Nanobody substitutions at a helical site on HPr

A binder to this site on the phosphocarrier protein HPr from Bacillota has to cover exposed hydrophobic side chains without leaving nearby polar groups short of hydrogen bonds. Leucines and valines lie among serine and glutamine on the helices, and an adjoining loop presents polar backbone. All structures and outcomes here are computed, with each verdict resting on a predicted interface rather than an experiment.

Target sequence: MVSQKVRVKNPSGLHLRPAGVLCSTALQFKCRVRFTFREATVNAKSVLSVLGACVKEGDEITFECEGEDEDQALATMVKAVEEGLGEEQKN

Starting nanobody (VHH): QLQLVESGGGLVQAGGSMRLSCAASGTDFLLAMGWHRQAPGKQRELVAKIYILGTKYDDSVKGRFTISRDNTKNTVYLQMNSLKVEDTAVYYCAAIGFDNTEKYYWGQGTQVTVSS

Residues are numbered sequentially along each chain, not by an antibody scheme. Each variant is made from and compared with the current lead, initially the starting design.

Serine in place of Thr101, in CDR3, leaves predicted affinity about the same. Both residues touch the target's Leu27 and hydrogen-bond to its Lys45 backbone, so threonine's methyl group seems dispensable. The binder's Leu31 loses contact with target Val47, and the substitution is not kept.

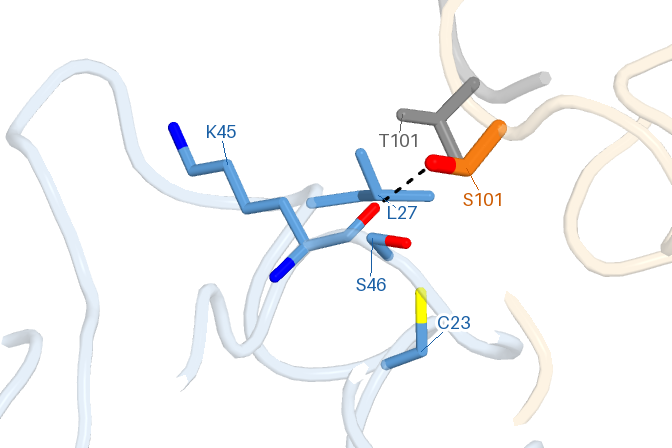
Serine (orange) in place of Thr101 (gray), with target Cys23, Leu27, Lys45 and Ser46 in blue. The close-ups each come from a single predicted structure, whose polar contacts are dashed; the discussion ignores those that don't recur across predictions.

Valine in place of Ile52, in CDR2, makes no appreciable predicted difference. Although a carbon shorter, valine still meets target Val21 and Ser24 and keeps the backbone hydrogen bond to Ser24. The binder's Phe98 adds a contact with target Gly20, but the current lead stands.

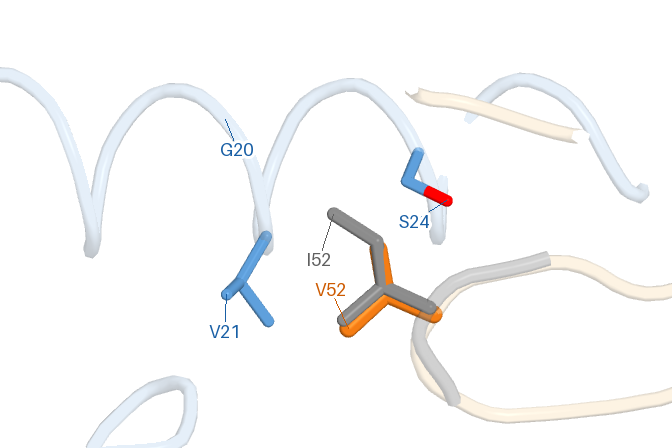
Valine in place of Ile52, beside target Gly20, Val21 and Ser24.

Tryptophan in place of Thr101 gives a poorer predicted binder and is dropped. Threonine lies against target Leu27 and bonds to the Lys45 backbone, whereas this variant cannot be placed reliably on HPr. The indole may be too bulky so close to the target's loop.

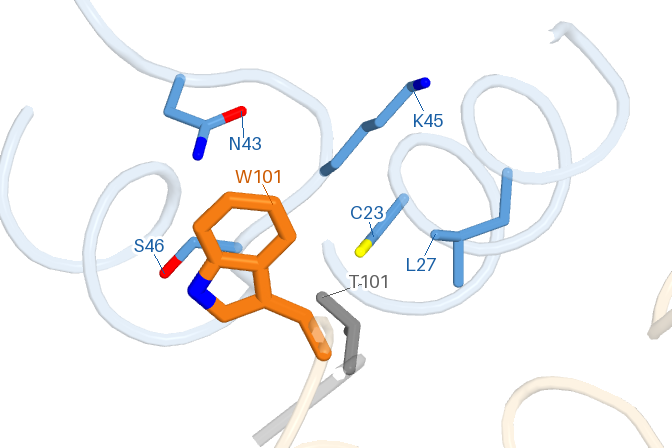
Tryptophan in place of Thr101, with target Leu27, Asn43, Lys45 and Ser46.

With arginine in place of Thr101, predicted affinity is lower, so threonine stays. The modelled complex is too uncertain to assign new contacts. Arginine has hydrogen-bond donors, but at the end of a long, charged side chain they probably cannot stand in for a compact hydroxyl near the target's Lys45 backbone.

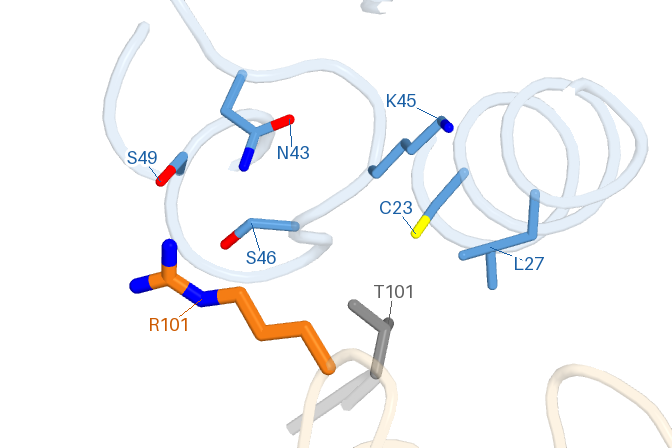
Arginine in place of Thr101, with target Leu27, Asn43, Lys45 and Ser49.

Leucine in place of Tyr51, in CDR2, brings a large predicted loss and is discarded. Tyrosine rests against Leu27 and Gln28 on the target helix, and without it no dependable binding geometry emerges. A broad ring with a polar tip plausibly suits this mixed pair better than a branched hydrocarbon does.

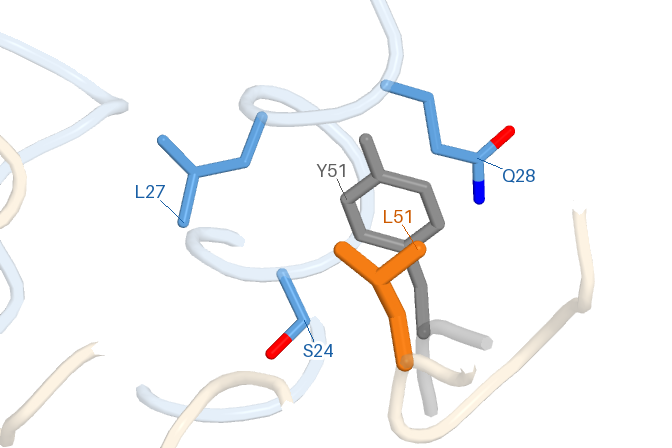
Leucine in place of Tyr51, with target Ser24, Leu27 and Gln28.

Tyrosine in place of Leu53, in CDR2, is predicted to be roughly neutral, and leucine stays. Either residue contacts target Val21 and makes a backbone hydrogen bond to target Gln28. The larger ring finds no additional partner, which may be why it adds nothing.

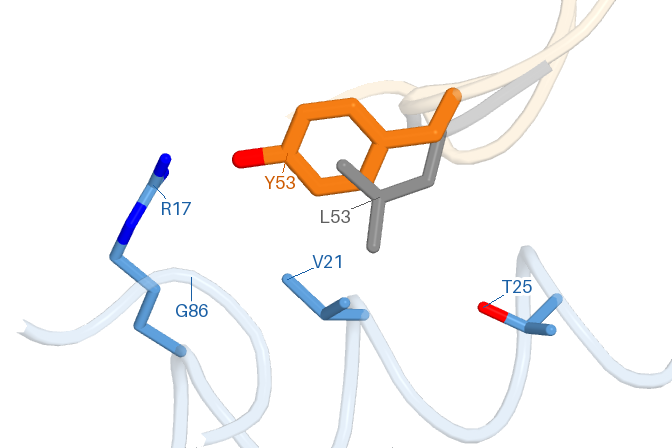
Tyrosine in place of Leu53, with target Arg17, Val21, Thr25 and Gly86.

Alanine in place of Gly97, in CDR3, is expected to enhance affinity, and this variant becomes the current lead. Neither residue touches HPr consistently, and the binder's Leu31 loses its contact with target Val47, so the contacts do not explain the gain. Alanine allows fewer backbone conformations than glycine and might steady the loop.

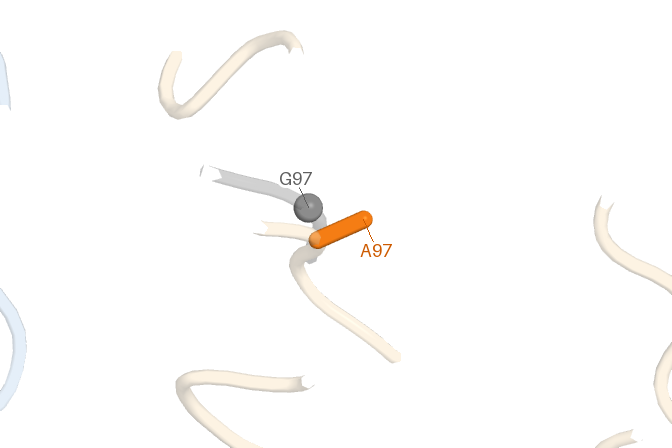
Alanine in place of Gly97, with no target residue near enough to show.

On the Ala97 background, leucine in place of Tyr51 is expected to make a much weaker binder and is not kept. Tyrosine's contacts with target Leu27 and Gln28 again give way to an uncertain complex. The CDR3 substitution evidently does not compensate for losing this side chain.

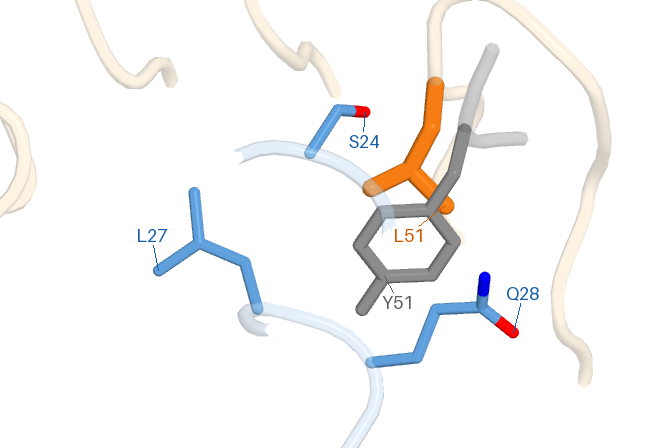
Leucine in place of Tyr51, near target Ser24, Leu27 and Gln28.

Valine in place of Phe29, in CDR1, lowers predicted affinity and is set aside. Phenylalanine lies over target Gly20, while valine makes no lasting contact. Glycine leaves the helix surface open for a flat ring, and valine is probably too short to reach it.

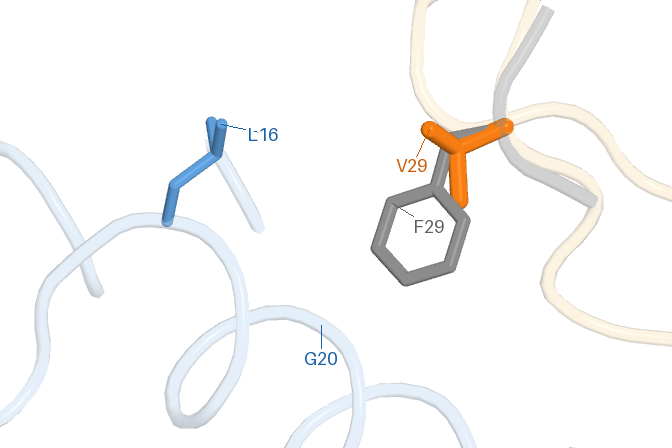
Valine in place of Phe29, with target Leu16 and Gly20.

Phenylalanine in place of Ile52 yields a comparable predicted binder. It keeps the contacts with target Val21 and Ser24, including the backbone hydrogen bond, and also reaches Gly20. Elsewhere in the binder, Phe29 gains target Leu16, Leu31 trades target Cys23 for Val47, and Phe98 loses target Leu51. These shifts may cancel out, and isoleucine is retained.

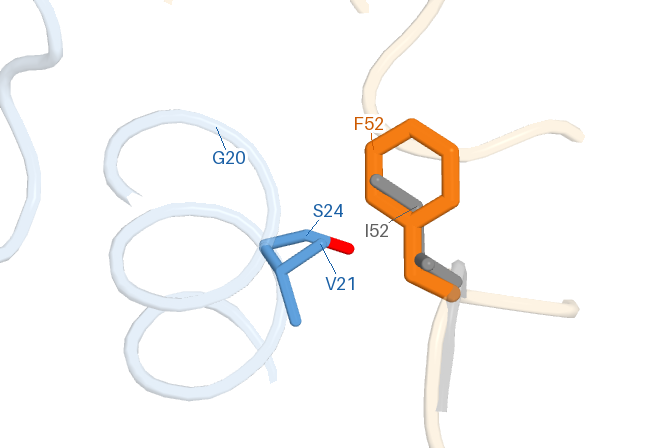
Phenylalanine in place of Ile52, beside target Gly20, Val21 and Ser24.

With serine in place of Tyr51, predicted affinity is far lower, and the current lead stands. The ring that covers target Leu27 and Gln28 is gone, and the nanobody's placement becomes unreliable. Taken with the leucine variants, this suggests that neither a small hydroxyl side chain nor aliphatic bulk can replace tyrosine.

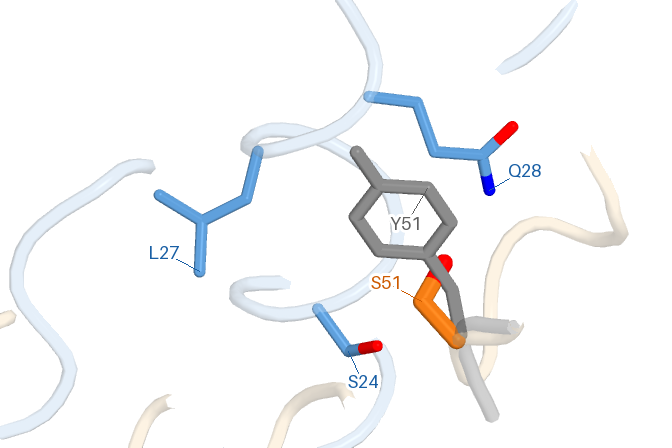
Serine in place of Tyr51, overlaid on the earlier design's pose, with target Ser24, Leu27 and Gln28.

Serine in place of Thr101, now alongside Ala97, produces a predicted gain and is carried forward. In the lead it replaces, threonine touches target Cys23 and Leu27 and bonds to the Lys45 backbone. Serine gives up those two contacts but keeps the bond, and it both touches target Val47 and hydrogen-bonds to that residue's backbone. Losing the methyl may let it settle closer to these backbone groups. Since the same substitution is neutral in the starting design, its benefit appears to depend on Ala97.

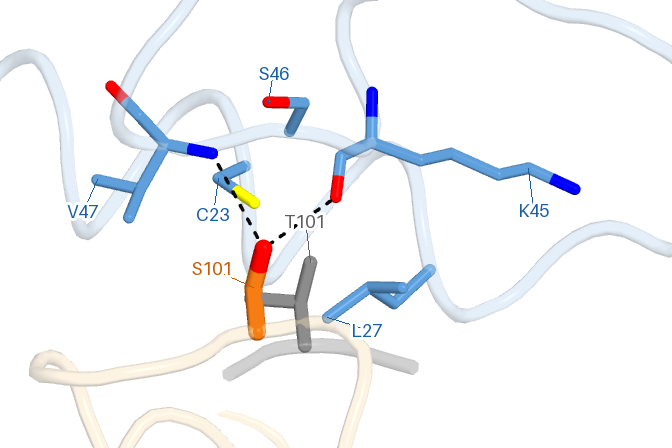
Serine in place of Thr101, with target Cys23, Leu27, Lys45, Ser46 and Val47.

Glutamate in place of Tyr104, in CDR3, gives a better predicted binder, which becomes the current lead. Neither side chain has a persistent partner on HPr, although the binder's Leu31 picks up a contact with target Leu27. The effect may be indirect, through loop shape or charge, but the contacts do not establish a cause.

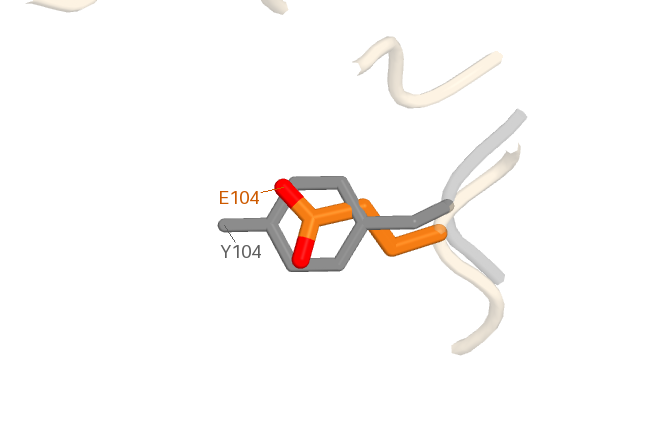
Glutamate in place of Tyr104, with no target residue close enough to appear.

Methionine in place of Phe98, in CDR3, leaves predicted affinity essentially unchanged and is not adopted. It covers the same target residues, Leu16, Gly20 and Val47, suggesting that this patch accepts hydrophobic bulk with or without a ring. The binder's Lys56 loses its hydrogen bond to the target's Gln28 backbone at no evident net cost.

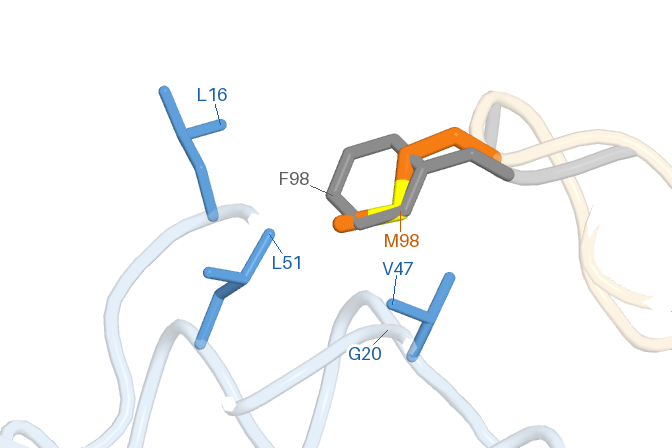
Methionine in place of Phe98, with target Leu16, Gly20, Val47 and Leu51.

Leucine in place of Phe29 is expected to reduce affinity, so phenylalanine remains. In the current lead the ring spans target Arg17 and Gly20, and leucine holds on to neither. As with valine, hydrophobicity seems insufficient without the ring's reach and flat face.

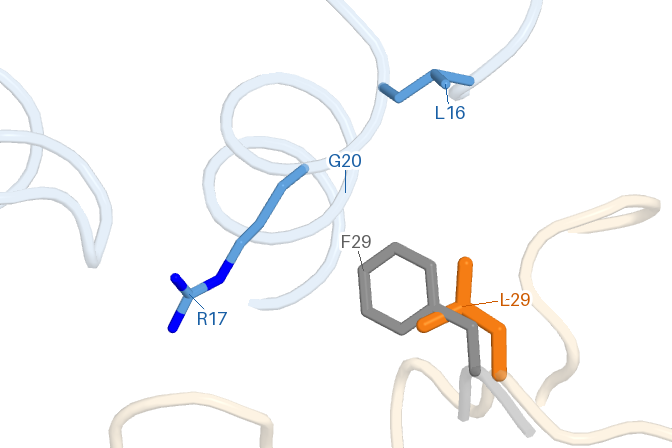
Leucine in place of Phe29, with target Leu16, Arg17 and Gly20.

Valine in place of Ile52, in the lead carrying Ala97, Ser101 and Glu104, has little effect on predicted affinity and is not kept. The contacts with target Val21 and Ser24 persist, as does the backbone hydrogen bond to Ser24. Isoleucine's extra carbon again appears unimportant.

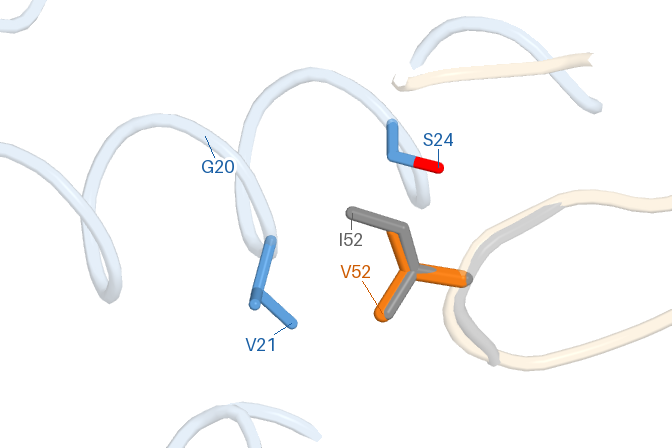
Valine in place of Ile52, near target Gly20, Val21 and Ser24.

The best design overall has alanine in place of Gly97, serine in place of Thr101 and glutamate in place of Tyr104. It is a far better predicted binder than the start, and its interface is modelled with confidence.

Final sequence: QLQLVESGGGLVQAGGSMRLSCAASGTDFLLAMGWHRQAPGKQRELVAKIYILGTKYDDSVKGRFTISRDNTKNTVYLQMNSLKVEDTAVYYCAAIAFDNSEKEYWGQGTQVTVSS

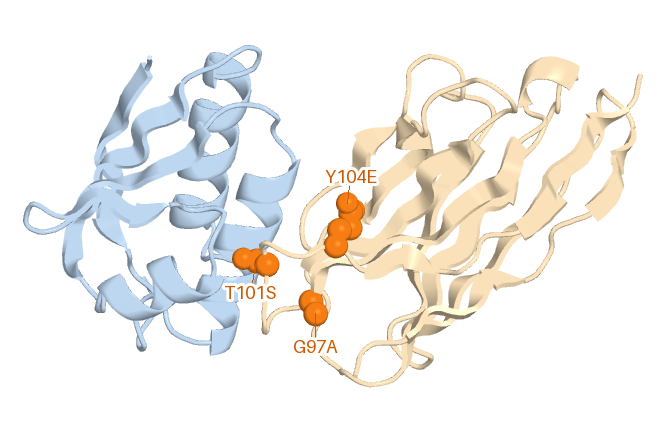
The final complex, with HPr in pale blue, the nanobody in pale orange and its Ala97, Ser101 and Glu104 side chains as orange spheres.

The predictions favor a binder that covers the target's helical surface from Leu16 to Gln28, with Phe29 over target Arg17 and Gly20 and Tyr51 against target Leu27 and Gln28. The binder's Leu31 spans the stretch between and makes a backbone hydrogen bond to target Ser24, while its Ile96 meets target Leu27 and its Lys56 bonds to the Gln28 backbone, though none of these three is varied. There is more latitude at binder position 52 (isoleucine, valine or phenylalanine), 53 (leucine or tyrosine) and 98 (phenylalanine or methionine), where the largely hydrophobic alternatives fare alike.

In CDR3, the predictions favor a small hydroxyl side chain at 101 to meet the target backbone at Lys45 and Val47, preferably serine once Ala97 is present. They also favor Ala97 and Glu104 themselves, although neither contacts HPr steadily. They argue against tryptophan or arginine at 101, valine or leucine at 29 and, most strongly, leucine or serine in place of Tyr51.